A binder to this site on selenoprotein B, a Bacillota protein of the glycine/betaine/sarcosine/D-proline reductase family, faced a mixed chemical problem. Nonpolar side chains from the target's strands and a helix lay among lysines and glutamates, whose charges are costly to bury without a partner. All structures and effects on binding described here were computed, and none was observed experimentally.

Target sequence: MRVLLFFDQTQAGAGGKERPNVELAVEKGGIGSYHMFEKYIKQEGGLVLATMYCGNGYFFDHEEEVKRKVAGLATKLKADIVLCGPCFDYPDYSRMSAILAQYIEENTDTKAVAMFSKENEEVIKQYKYSVRIIKMPRKGGTGLNESLENMSKVLKAVVEDQPKSSYESFIY

Starting nanobody (VHH): QVQLQESGGGLVQAGGSLRLSCAASGSLSGDDWMTWYRQAPGKQREWVATMIGINIEFYASSVEGRFTLSRDNAKNTVYLQMNSLKPEDTAVYYCNLYQDGEQYWGQGTQVTVSS

Backbone model:
Amino acid sequence: MRVLLFFDQTQAGAGGKERPNVELAVEKGGIGSYHMFEKYIKQEGGLVLATMYCGNGYFFDHEEEVKRKVAGLATKLKADIVLCGPCFDYPDYSRMSAILAQYIEENTDTKAVAMFSKENEEVIKQYKYSVRIIKMPRKGGTGLNESLENMSKVLKAVVEDQPKSSYESFIY
Amino acid sequence: QVQLQESGGGLVQAGGSLRLSCAASGSLSGDDWMTWYRQAPGKQREWVATMIGINIEFYASSVEGRFTLSRDNAKNTVYLQMNSLKPEDTAVYYCNLYQDGEQYWGQGTQVTVSS
Repeated sequence: MRVLLFFDQTQAGAGGKERPNVELAVEKGGIGSYHMFEKYIKQEGGLVLATMYCGNGYFFDHEEEVKRKVAGLATKLKADIVLCGPCFDYPDYSRMSAILAQYIEENTDTKAVAMFSKENEEVIKQYKYSVRIIKMPRKGGTGLNESLENMSKVLKAVVEDQPKSSYESFIY
Repeated sequence: QVQLQESGGGLVQAGGSLRLSCAASGSLSGDDWMTWYRQAPGKQREWVATMIGINIEFYASSVEGRFTLSRDNAKNTVYLQMNSLKPEDTAVYYCNLYQDGEQYWGQGTQVTVSS
């Protein structure tokens, strides 16, 4: 399966929360936090084609540009699925991830999912009926590696159009 | 082992143009990613533009509409045409090739845009 990643500036390694205005950029393959879950993606036969990222502030100031460019890259690269996340306790990032995943699902043939931790309760409540949101443990909790492995299984299941029952326990 | 050589940098007045070249020592393929980055003094390196194969191009918002990528496969060279240059475009420009799972970097070429 052909995977496109979307990260905020923190997961891309492009800055911390003090740099919300990092401009939209693209890198070949996986970068930043991808190295934490690379093995799980590869175990499911995944290939990360590229990583797109921007600052959360940049996104909300340039939302239509970012949506169009991410969807455009996914289409041009013939990605099977876009992963927006993983995101810990960071409401701006989780909201950006949900908005992007929803847009891609609604406006392209490419699948899209979000992944963020349970602390993002408001975003989960708002988007879980329109976007597949993969579960993560709370910050400081246990089971992060298991959640990343489950995420990779969800990606494969969604790309293969498996019944929702096959991955329902891994999403909110 | 691929070697990259940037050229075409220099001093130019605001509103002017430059064309940067990135010549590869080996053949370029349709799966190659050729990327321009830039770094100004005291700033982090930033992405400028990417060419994937021969016909897929992406640009940073700060340069879109002003900069244009092109490619000459016979010369194994990618070009960055920079028009309507601004003082904020002043930086060292680096080319990067991602080929066969490896990254290769040029040494950079200085672009200086005077007001």

Residues were numbered sequentially along each chain, without an antibody scheme. In the starting model, binder Trp33 and Trp47 covered the strand around target Val26, while binder Ile56 and Phe58 met the helix carrying target Leu73 and Lys76. Each step changed the working design, meaning the best binder so far, and was compared with it.

The first step was Glu57Pro in CDR2, where the glutamate had only grazed target Lys76. Compared with the starting design, the change produced tighter predicted binding and was carried forward. Pro57 made no lasting contact, but the backbone of binder Asp31 gained a hydrogen bond to target Lys28. Binder Trp33 also settled against target Glu27, which lost its hydrogen bond to binder Tyr37. Proline may have acted indirectly by restricting the backbone.

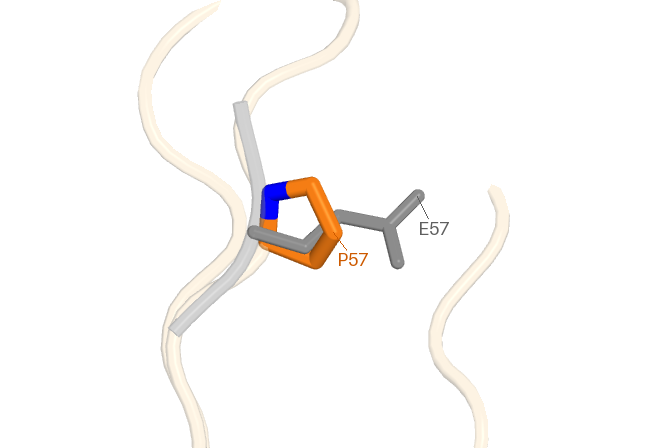
Glu57Pro is shown with the old side chain in gray and the new one in orange, and with no target residue (blue in the close-ups) near enough to be drawn. Only one of the repeated predictions is pictured each time, with dashes for its possible hydrogen bonds; the description keeps to bonds found in a majority of the models.

Asp31Asn removed the charge from the CDR1 residue whose backbone now bonded to target Lys28. In terms of predicted binding, it was a large setback and was discarded. The binder could not be placed reliably, so no new contacts could be assigned. Since the two side chains are similar in size, lost attraction to the lysine was a plausible cause.

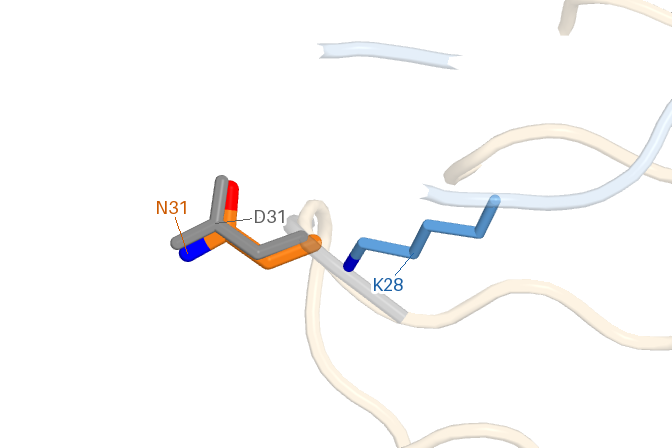
Binder Asp31Asn is shown beside target Lys28.

In Gly30Ser/Asn55Asp/Pro57Glu/Tyr98Lys, only Tyr98 of CDR3 had held a steady contact, resting against target Lys28. With these changes in place, modelled binding was about the same, and the working design was retained. Lys98 stayed against target Lys28 and formed a salt bridge with target Glu27, while Glu57 again brushed target Lys76. Binder Tyr37 regained its hydrogen bond, and binder Ile52 reached target Leu77. These gains may have offset the loss of the proline.

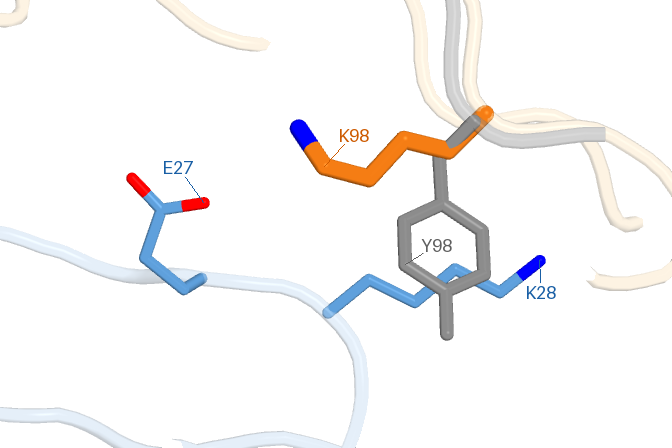
Binder Tyr98Lys is shown with target Glu27 and Lys28.

Phe58Met/Asp100Ala replaced a CDR2 ring that lay against target Val26, Met52, Lys69 and Leu73, along with a CDR3 aspartate that had no stable partner. Computed binding strength was lower than for the working design, and the pair was dropped. Met58 kept only Val26 and Leu73, and Ala100 added no contact. Reduced packing was a likely cost, although neither change was tested alone.

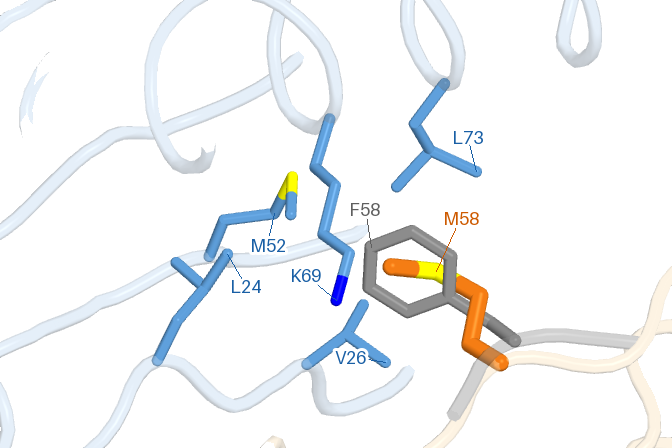
Binder Phe58Met is shown with target Leu24, Val26, Met52, Lys69 and Leu73.

Asp31Ser/Thr50Ser/Phe58Leu/Tyr98Gln altered the same ring, two partners of target Lys28, and a CDR2 threonine that skimmed target Val26. The set produced looser predicted binding than the working design and was not kept. The binder shifted, and although Ser31, Ser50 and Gln98 preserved their predecessors' contacts, Leu58 reached only target Val26. Thinner packing or the missing charge at binder position 31 could have contributed.

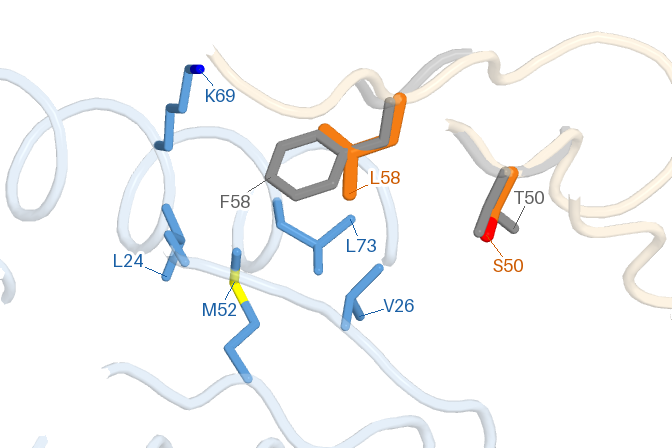
Binder Phe58Leu and Thr50Ser are shown with target Leu24, Val26, Met52, Lys69 and Leu73.

Asp31Lys reversed the charge of the residue that bonded through its backbone to target Lys28. For predicted binding this was a large loss, and the aspartate stayed. No dependable arrangement of the complex emerged. Repulsion between the lysines was possible, but the similar result with neutral asparagine suggested that losing the negative charge was itself costly.

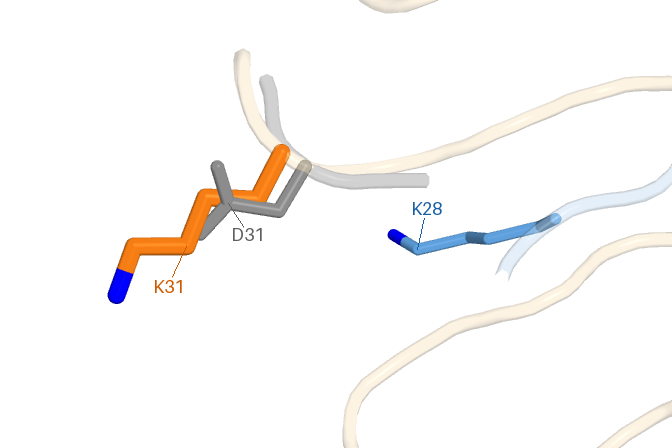
Binder Asp31Lys is shown beside target Lys28.

Gly30Asp/Met34Val/Phe58Met/Tyr98Lys changed two CDR1 residues without steady contacts, the ring over target Val26 and its neighbours, and the tyrosine beside target Lys28. With these in place, binding was predicted to be stronger, and all four entered the working design. Lys98 again paired with target Glu27 while lying along Lys28, and binder Tyr37 recovered its bond to Glu27. Met58 touched target Val26 and Leu73, whereas Asp30 and Val34 found no partners. The salt bridge may have outweighed the reduced packing, but no single change could be credited.

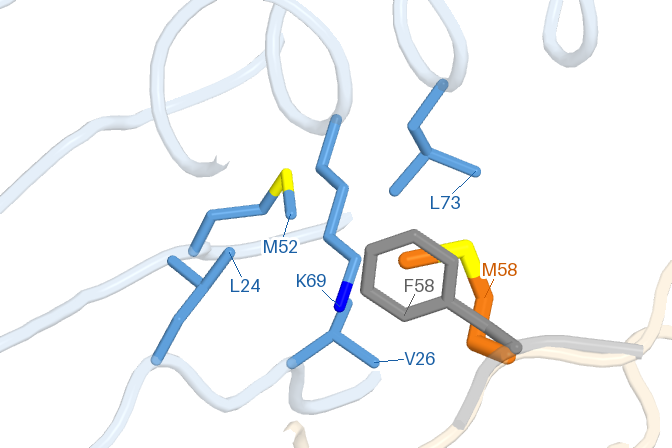
Binder Phe58Met is shown among target Leu24, Val26, Met52, Lys69 and Leu73.

Asn55Asp added a negative charge at a CDR2 position that had no persistent contact. Modelled binding strength seemed level with the working design, so the asparagine was retained. The aspartate did not engage the target either, which probably explained the lack of effect.

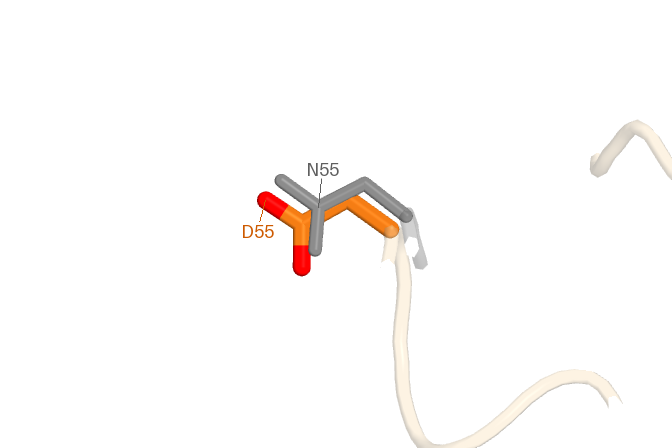
Binder Asn55Asp is shown with no target residue close enough to draw.

Ser29Leu/Ile54Pro changed one residue each in CDR1 and CDR2, neither in steady contact with the target. The pair produced tighter computed binding than the working design and was adopted. The new residues also lacked stable partners, so contacts did not explain the gain. An effect on loop shape was possible.

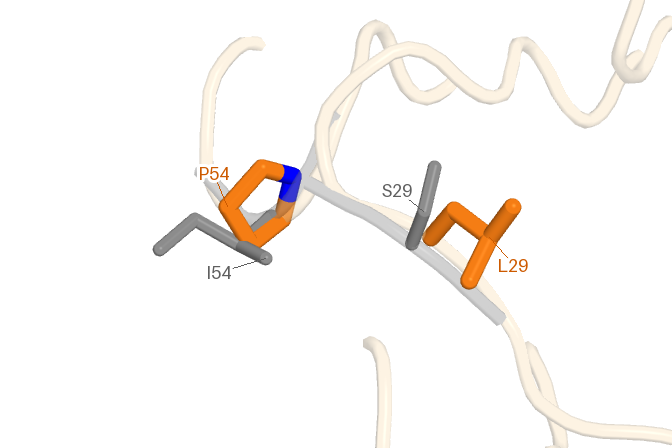
Binder Ser29Leu and Ile54Pro are shown with no target residue in drawing range.

Tyr59Phe removed a hydroxyl from a CDR2 residue whose backbone hydrogen-bonded to target Lys69. In terms of predicted binding, it was neither a gain nor a loss, and it was not carried forward. The backbone bond survived, consistent with a dispensable hydroxyl. Target Glu23 lost both a hydrogen bond from binder Ser62 and its closeness to the like-charged binder Glu46, effects that may have cancelled.

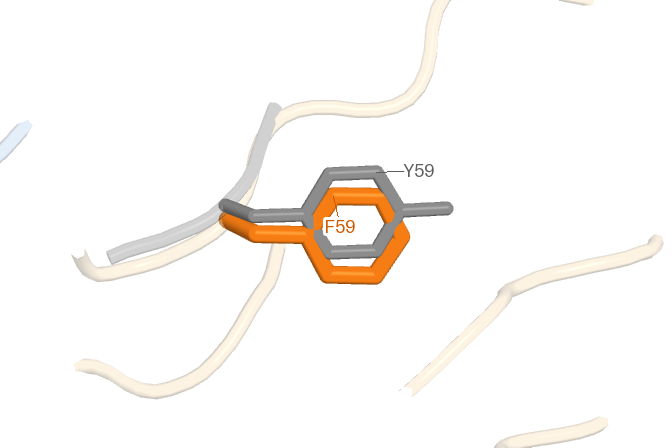
Binder Tyr59Phe is shown without target residues, none being close enough to draw.

Asp30Ser/Val34Thr/Pro54Asp/Asn55Asp altered CDR1 and CDR2 residues that all lacked lasting contacts. With this set in place, modelled binding was weaker than for the working design, and it was rejected. No replacement engaged the target, leaving the loss unexplained by contacts. Removing a proline and redistributing negative charge may have disturbed the loops.

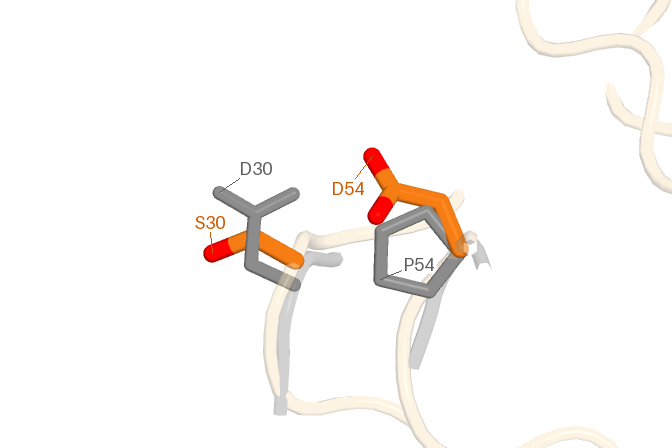
Binder Asp30Ser and Pro54Asp are shown with no target residue near enough to appear.

Ile52Arg/Ile56Leu changed two CDR2 residues facing the target helix, where Ile52 lightly touched target Leu73 and Leu77 and Ile56 leaned on target Lys76. Predicted binding strength was far lower, and both isoleucines stayed. The complex could not be modelled with confidence. A bulky, charged arginine probably suited the leucines poorly, though a cost from Leu56 could not be excluded.

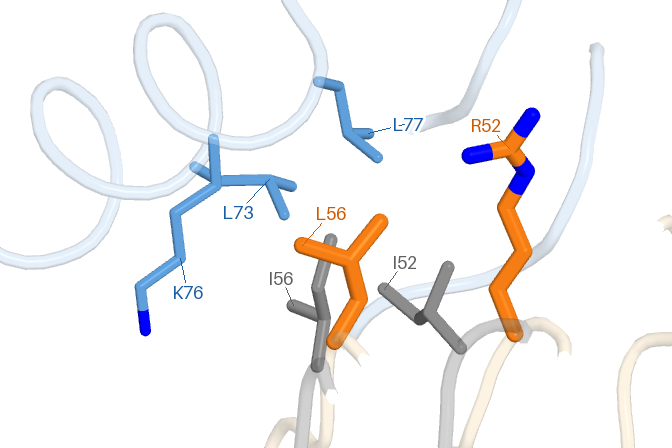
Binder Ile52Arg and Ile56Leu are shown with target Leu73, Lys76 and Leu77.

Thr50Ile replaced the threonine that made only marginal contact with target Val26. Compared with the working design, it produced tighter predicted binding and was kept. Ile50 now packed against Val26, binder Trp47 hydrogen-bonded to that valine's backbone, and binder Ile52 closed on target Leu73. Binder Trp33 exchanged target Val26 for Leu77, and Trp47 left target Leu24. A larger, nonpolar side chain with the same branching probably matched the valine better.

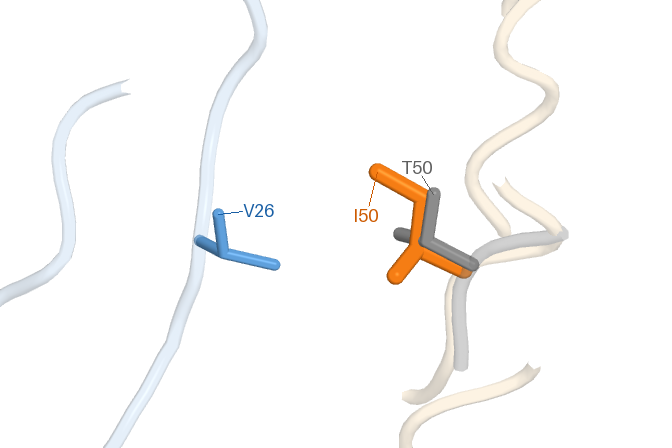
Binder Thr50Ile is shown with target Val26.

Ile56Arg put a positive charge where isoleucine had rested on target Lys76. In terms of computed binding, it fell far behind the working design and was discarded. The binder moved, leaving Arg56 near the like-charged target Arg2. Binder Arg45 gained a salt bridge with target Glu23, but hydrogen bonds to target Glu27 and Arg19 were lost. Isoleucine can cover the hydrocarbon stem of a lysine, whereas arginine was probably repelled by its tip.

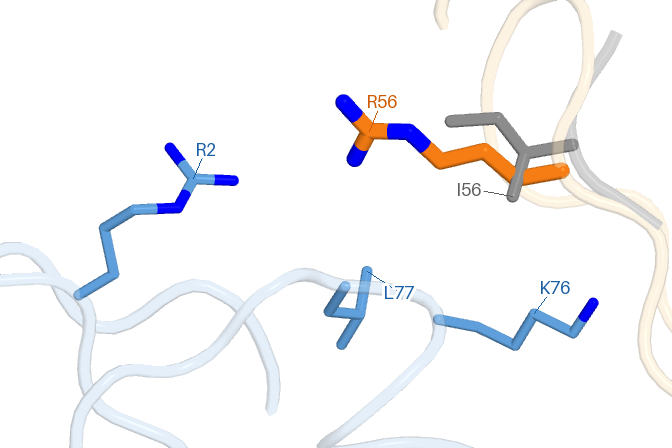
Ile56Arg is shown with target Arg2, Lys76 and Leu77, with the old binder laid onto the new pose.

Asp31Asn was tried again in the updated working design, where the aspartate's backbone still bonded to target Lys28. With asparagine in place, predicted binding was weaker, and the change was dropped. This time the backbone bond was present in the model, although binder Tyr37 and Trp47 lost their hydrogen bonds and others formed from binder Tyr59 and Ser61. A loss despite the intact backbone bond again suggested that the side chain's charge mattered.

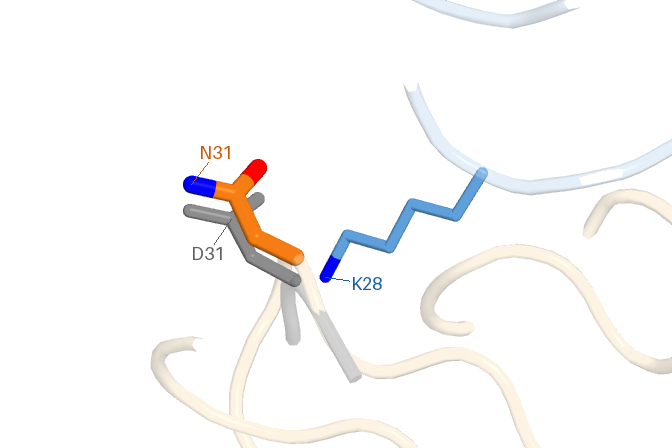
Binder Asp31Asn is shown next to target Lys28.

The best design overall carried Ser29Leu/Gly30Asp/Met34Val/Thr50Ile/Ile54Pro/Glu57Pro/Phe58Met/Tyr98Lys. It was predicted to bind far better than the starting nanobody, and its interface was modelled with confidence.

Final sequence: QVQLQESGGGLVQAGGSLRLSCAASGSLLDDDWVTWYRQAPGKQREWVAIMIGPNIPMYASSVEGRFTLSRDNAKNTVYLQMNSLKPEDTAVYYCNLKQDGEQYWGQGTQVTVSS

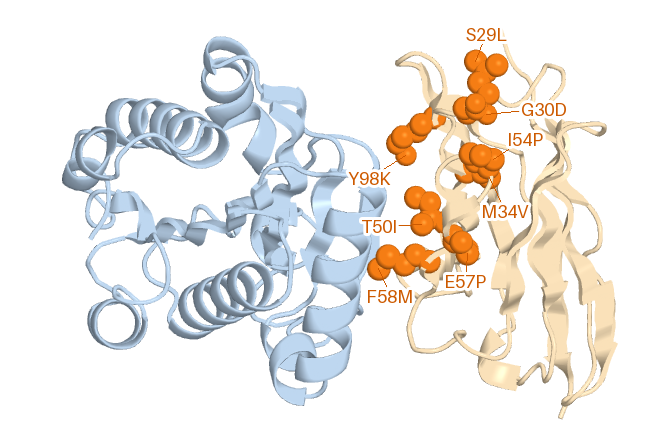
The whole final complex is shown with the target in pale blue, the binder in pale orange and the side chains that differ from the start as orange spheres.

The predictions favored a nonpolar core with complementary charges at its edge. Binder Trp47, Ile50 and Met58 covered target Val26, while binder Trp33, Ile52 and Ile56 met target Leu77, Leu73 and Lys76, respectively. Isoleucine was preferred to threonine at binder position 50, and position 58 packed more broadly with phenylalanine or methionine than with leucine. At the edge, the models favored binder Asp31 near target Lys28 and, within a combined change, binder Lys98 opposite target Glu27. Framework residues Tyr37, Gln44, Ser61, Ser62 and Glu64 supplied polar contacts but, like the two tryptophans, were never varied. Proline was favored at binder position 57, and at 54 together with Leu29, without direct contact. The predictions argued against removing or reversing the charge at binder position 31 and against arginine facing the helix, clearly at position 56 and probably at 52.